Designing a minibinder for an I36 peptidase inhibitor

An exposed beta strand poses a double chemical problem: its backbone needs hydrogen-bond partners, while its side chains, here a mix of aromatic, aliphatic and charged groups, need compatible neighbors. The target presenting this surface is a family I36 peptidase inhibitor from Actinomycetes, possibly a single domain of it.

Target sequence: MFSKTARLAAALSLTAAATVTATGTAAAQTYCQDIGNGNFCMSVDGSGEGESLVTLSYRKYDGDPVTVRLAWWYYAGDTSYSAWLPAAAGDWIFFYDKAAPSCLYGKMDVQGGPTYYLDGNPICPG

Starting binder, 87 residues: MKKRYSVLIRINNDALSEEQLEQLEEFASEQIEKILEEDLSPEEFIEKLGELFPVIVYYALLIAHDSPVPPEDLKNLSFSFRLRELQ

Computed backbone of the complex, before any changes:
């Protein structure tokens, strides 16, 4: 008389689970900072499990030509650097790397000039 | 609307030779130039570049097929580049 299959069918037909939990990894976690002459961004794209894709970028709007490098690190870790690249107004600089699923810090060095640290908390995957 | 870009690229990998890195850099530059031919928003461009990363790794495996380079060492790639719009 009672069937486990019938109870399961009735539970599913209630459609009380019409609210579906999102199943996929959404967007990258990104922070951008206006440094006056341009926009400096860092993005961490990962689920929090397995490797993350780290993207740093600098869009230079104005100012004299400089040479820059982008960099990231784990808390208390060694710094991972891009190549030094020349940047003039209108240029867009990118650095792509892979990282463990941890929170990351970022900066941009200007050769012979200042260093710009991303403000605020680190950027974490997931 | 149609824009041309100069791409300067550098790839860092300790397992590849200088010649192999130059070959990989040329490939990566060609792929970025193809993406730039599309009329993409900045967000779409960044997404396409992210999708390109594993393709660059795969090409590194092809370049190194005759070398005693472990595949896991080829996955430790990073790359940096500059886009400059041409007149």

The binder's second strand pairs with the target's, with backbone hydrogen bonds from binder Phe79, Phe81 and Leu83 to target Tyr96, Phe94 and Trp92, respectively. Its first strand and second helix add side-chain contacts. All structures and outcomes here are computed estimates of the interface, untested by experiment. Each mutant is built on and compared with the current lead, initially the starting design. Replacements are always in the binder.

1. What does leucine in place of Arg82, on the second strand, do? The mutant is predicted to bind more weakly. Leucine rests against target Asp91 and Ile93 as arginine does, but binder Leu8 loses target Pro86, and binder Ser80 loses target Phe95. Removing a positive charge beside the aspartate may contribute, although this arginine forms no salt bridge in the lead.

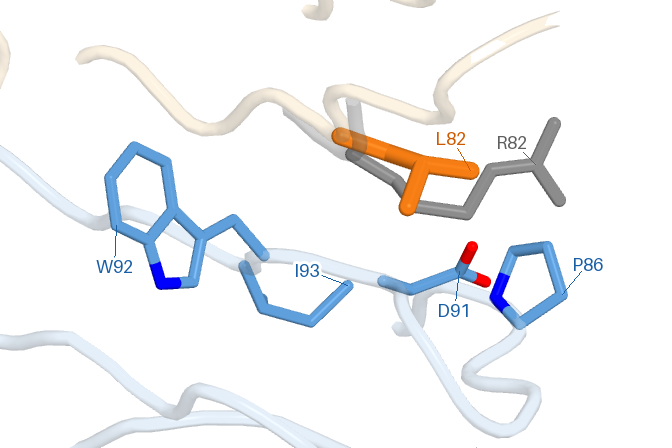
Leucine in place of Arg82 with target Pro86, Asp91, Trp92 and Ile93, showing the old side chain in gray, the new in orange and the target in blue. The close-ups each come from a single predicted structure, whose polar contacts are dashed; some don't hold up in repeat predictions, and the text doesn't count them.

2. What if leucine in place of Arg82 comes with isoleucine in place of Leu83? Computed binding goes down. Leu82 now also reaches target Pro86. Ile83 keeps the backbone bond to target Trp92 and the contact with Phe94, but stops packing against the tryptophan. Binder Ser78 and Ser80 both lose target Phe95. Since Leu82 is unfavorable alone, isoleucine's share is unclear.

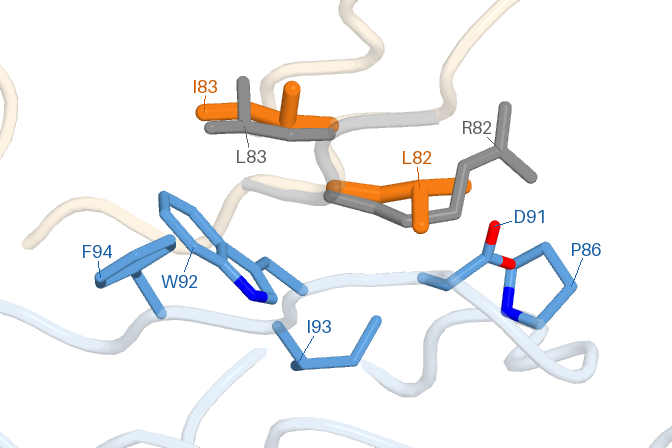
Leucine in place of Arg82 and isoleucine in place of Leu83, with target Pro86 and Asp91 through Phe94.

3. How does asparagine in place of Ser80 fare alongside isoleucine in place of Leu83? The pair is inferior by the score. Asparagine preserves serine's contacts, including a hydrogen bond to the backbone of target Ala83, and adds target Leu85. Ile83 again gives up packing on target Trp92, perhaps because its branch lies closer to the backbone, but either replacement could be responsible.

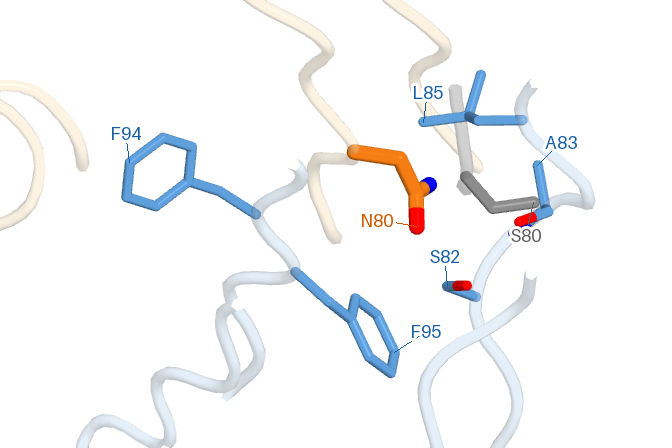
Asparagine in place of Ser80, with target Ser82, Ala83, Leu85, Phe94 and Phe95.

4. What follows from serine in place of Phe45, on the second helix, and glutamate in place of Arg84, on the second strand? The result is a large predicted loss. Phe45 covers target Trp92 in the lead, and Arg84 forms a salt bridge with target Asp91; neither new residue holds a steady contact. Serine offers little nonpolar surface, and glutamate would be expected to repel the aspartate. The binder shifts, and its Arg82 takes up a bridge to Asp91 without making good the loss.

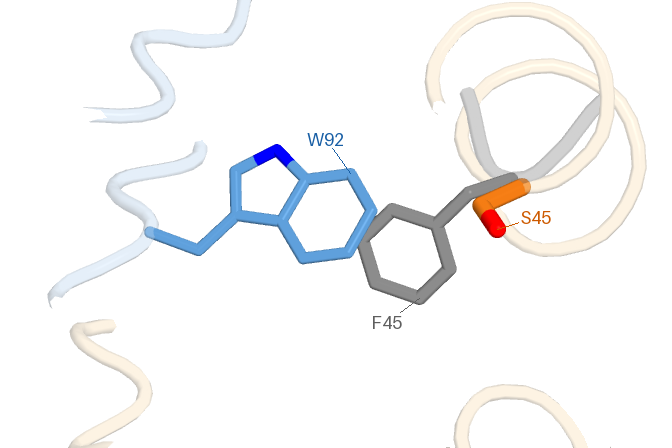
Serine in place of Phe45 with target Trp92, the old binder overlaid on the new pose.

5. And glutamate in place of Phe45 with proline in place of Arg84? This combination is expected to reduce affinity sharply. No reliable bound arrangement emerges, so contacts cannot explain it. On general grounds, a carboxylate is a poor cover for target Trp92, while proline cannot form a salt bridge with target Asp91 and tends to disrupt strands.

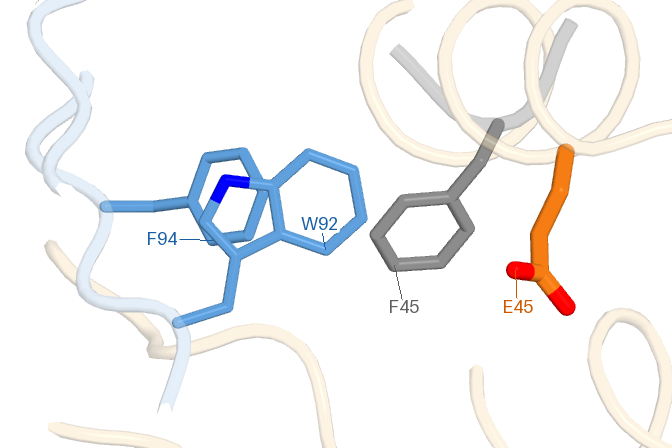
Glutamate in place of Phe45 with target Trp92 and Phe94, the mutant overlaid on the earlier design's pose.

6. What is the effect of serine in place of Phe53, on the second helix? Predicted binding weakens. The phenylalanine ring lies against target Leu53, Tyr96, Asp97 and Lys98, whereas serine makes no lasting contact, and the binder adopts a different pose. The ring probably helps anchor this end of the interface.

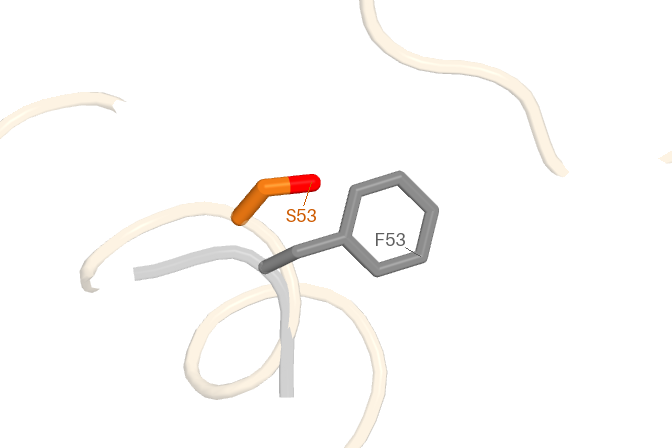
Serine in place of Phe53, the old binder overlaid on the new pose, with no target residue near enough to draw.

7. How does tyrosine in place of Arg84 perform? The mutant is far inferior by the score. Tyrosine only grazes target Asp91 and has no charge to pair with it. The binder shifts, its Phe45 leaves target Trp92, and new contacts from its Ile46 to Trp92 and its Arg82 to Asp91 do not compensate. As a single replacement, this points to Arg84 itself as important.

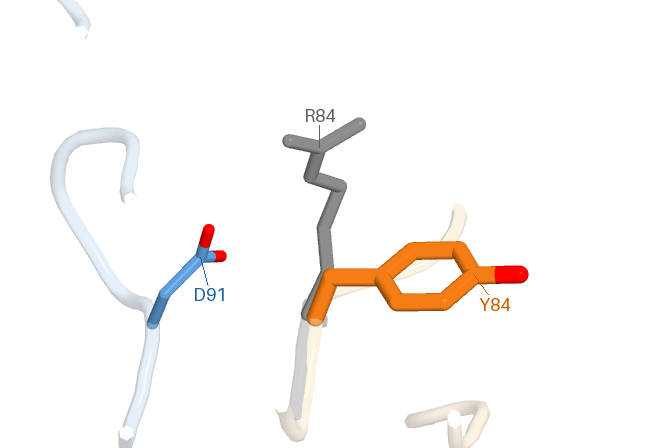
Tyrosine in place of Arg84 with target Asp91, the old binder overlaid on the new pose.

8. What happens with isoleucine in place of Ser78, on the second strand? Computed binding falls. Serine sits against target Phe95 and Asp97, but isoleucine settles against neither, and the binder shifts. A branched, nonpolar side chain may fit badly beside the aspartate, even with an aromatic ring nearby.

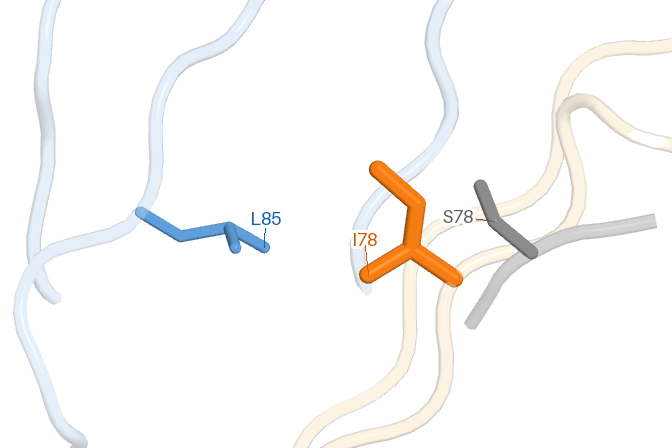
Isoleucine in place of Ser78 with target Leu85, the old binder overlaid on the new pose.

9. What comes of alanine in place of Arg10, on the first strand, together with glutamine in place of Leu83? The mutant is predicted to bind more weakly. In its different pose, Ala10 has left target Ala83 and just brushes Leu85, Trp92 and Ile93. Gln83 lacks both leucine's packing on target Trp92 and Phe94 and its backbone bond. A polar amide plausibly suits those rings poorly, though the two effects are not separated.

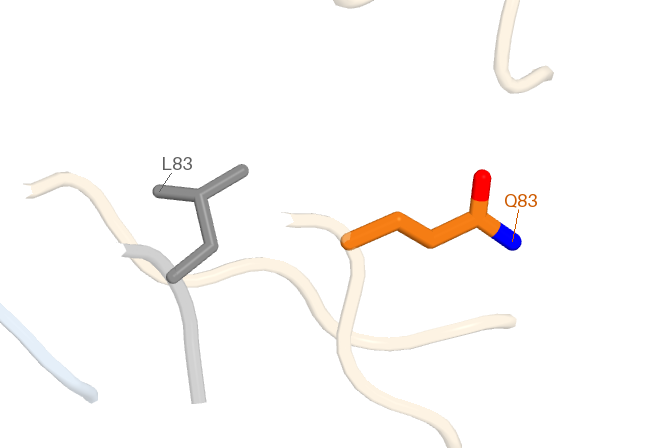
Glutamine in place of Leu83, the old binder overlaid on the new pose, with no target residue near enough to draw.

10. Where do asparagine in place of Phe45 and lysine in place of Arg84 leave the design? They bring a predicted loss. Asparagine has no stable contact with target Trp92, and the pose shifts. Lysine touches target Asp91 but forms no salt bridge. Positive charge alone may therefore be insufficient, although the missing phenylalanine could also explain the result.

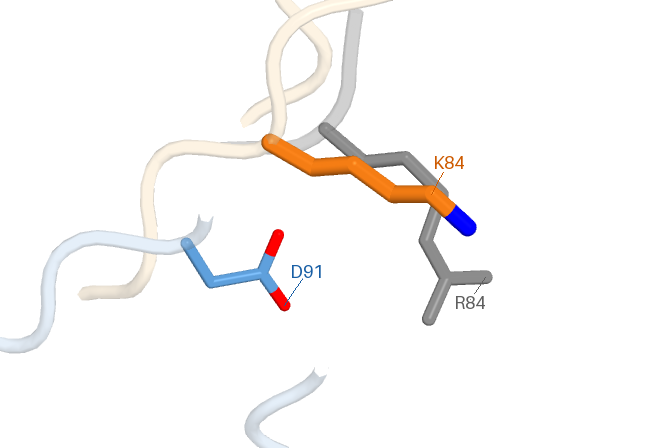
Lysine in place of Arg84 with target Asp91, the old binder overlaid on the new pose.

11. What about methionine in place of Phe45? It is expected to enhance affinity, and the mutant becomes the current lead. Methionine keeps target Trp92 and also reaches Phe94. Binder Ile46 gains packing on Phe94 and a backbone hydrogen bond to target Tyr96, while binder Lys75 loses its bond to target Lys98. A flexible, nonpolar chain may let the helix settle more comfortably over the rings.

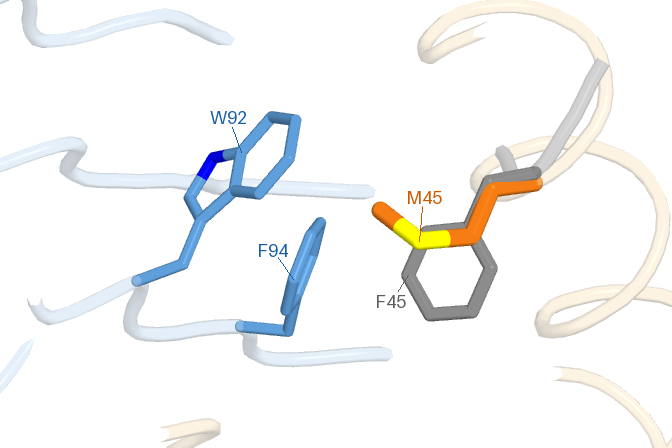
Methionine in place of Phe45, with target Trp92 and Phe94.

12. How does the Met45 lead respond to alanine in place of Leu49, on the same helix? Computed binding is essentially unchanged, and the lead stays. Alanine still touches target Tyr96, so leucine's extra bulk seems dispensable. Binder Asn12 gains a hydrogen bond to the backbone of target Tyr81, while binder Ser80 loses its contacts with target Ser82 and Ala83.

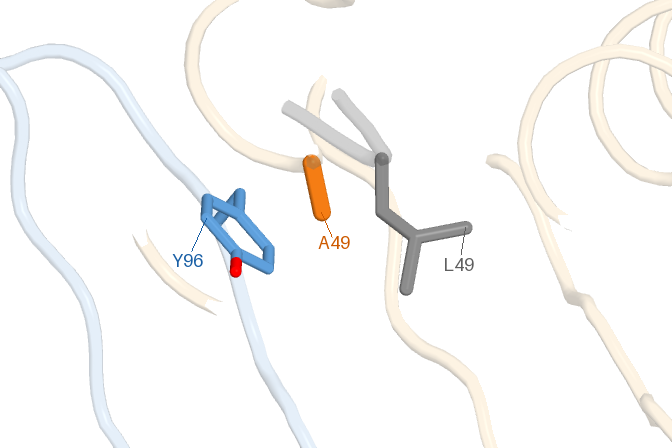
Alanine in place of Leu49, with target Tyr96.

13. What do phenylalanine in place of Leu49 and tyrosine in place of Phe79 do together? The mutant is predicted to bind more tightly and becomes the current lead, retaining Met45. Phe49 spans target Phe94 and Tyr96, where leucine meets only Tyr96. Tyr79 preserves the backbone bond and packing with Tyr96. Broader aromatic contact is a plausible reason, but neither replacement is tested alone.

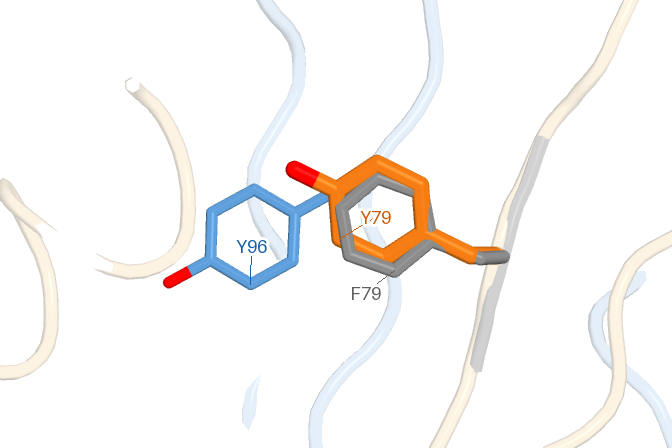
Tyrosine in place of Phe79, with target Tyr96.

14. How does isoleucine in place of Ser78 behave in this new lead? It is expected to reduce affinity greatly. Serine's contact with target Asp97 disappears, isoleucine finds no steady partner, and the binder takes a different pose. Isoleucine is thus unfavorable in both backgrounds, though the contacts do not show why the penalty is larger here.

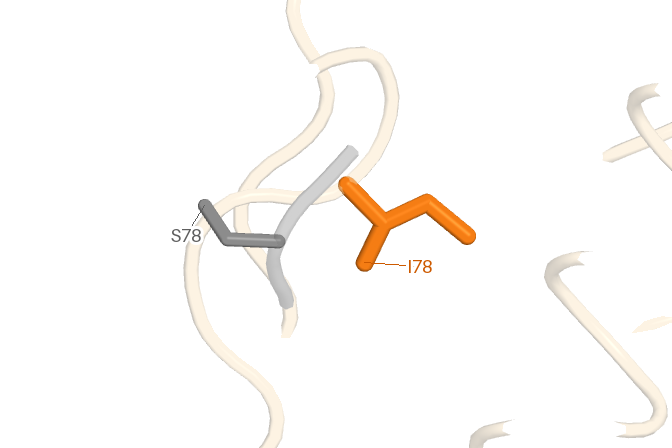
Isoleucine in place of Ser78, the old binder overlaid on the new pose, with no target residue near enough to draw.

15. What results from lysine in place of Ser78 and isoleucine in place of Tyr79? The pair is inferior by the score. Lysine gains a salt bridge to target Asp97 and packs against Phe95. Ile79 keeps its backbone bond to target Tyr96 but loses the ring packing, and binder Ser80 loses target Ser82 and Phe95. Those losses may outweigh the bridge; lysine's own effect remains unknown.

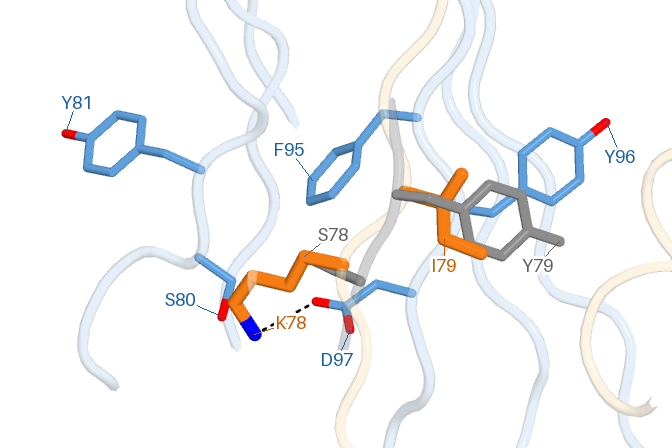
Lysine in place of Ser78 and isoleucine in place of Tyr79, with target Ser80, Tyr81, Phe95, Tyr96 and Asp97.

16. What does isoleucine in place of Arg10 do? Predicted binding stays about level, and the lead is retained. Both side chains pack against target Ala83, suggesting that this contact does not depend on charge.

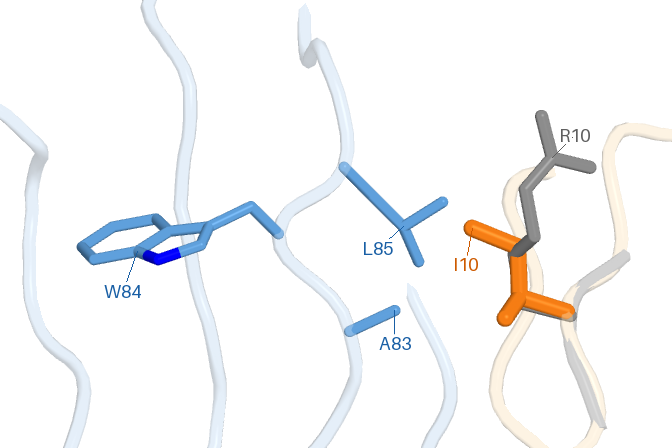
Isoleucine in place of Arg10 with target Ala83, Trp84 and Leu85, the old binder overlaid on the new pose.

The best design overall is mutant 13, carrying Met45, Phe49 and Tyr79. It is far superior to the start by the score, and its interface is confidently predicted. In this model, binder Met45 contacts only Trp92, while Ile46 and Phe49 help cover Phe94.

Final sequence: MKKRYSVLIRINNDALSEEQLEQLEEFASEQIEKILEEDLSPEEMIEKFGELFPVIVYYALLIAHDSPVPPEDLKNLSYSFRLRELQ

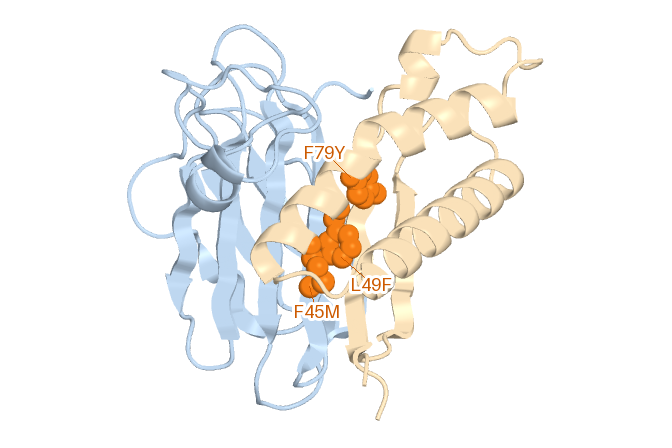
The final complex, with the target pale blue, the binder pale orange and side chains that differ from the start as orange spheres.

The predictions favor a binder that pairs its backbone with the target strand and covers target Trp92, Phe94 and Tyr96 with nonpolar side chains. On the binder's helix, that means methionine at 45, phenylalanine at 53, and phenylalanine at 49 in combination with Tyr79. On its strand, they favor aromatic rings at 79 and 81 (the latter never varied) and leucine at 83, with arginine at 84 to bridge target Asp91, arginine at 82 beside it, and serine at 78 and 80. Binder position 10 tolerates isoleucine.

The predictions argue against tyrosine at 84, leucine at 82, serine at 53 and isoleucine at 78. Polar residues at 45, other replacements at 84, isoleucine or glutamine at 83, and isoleucine at 79 also look best avoided, though that evidence comes only from paired replacements.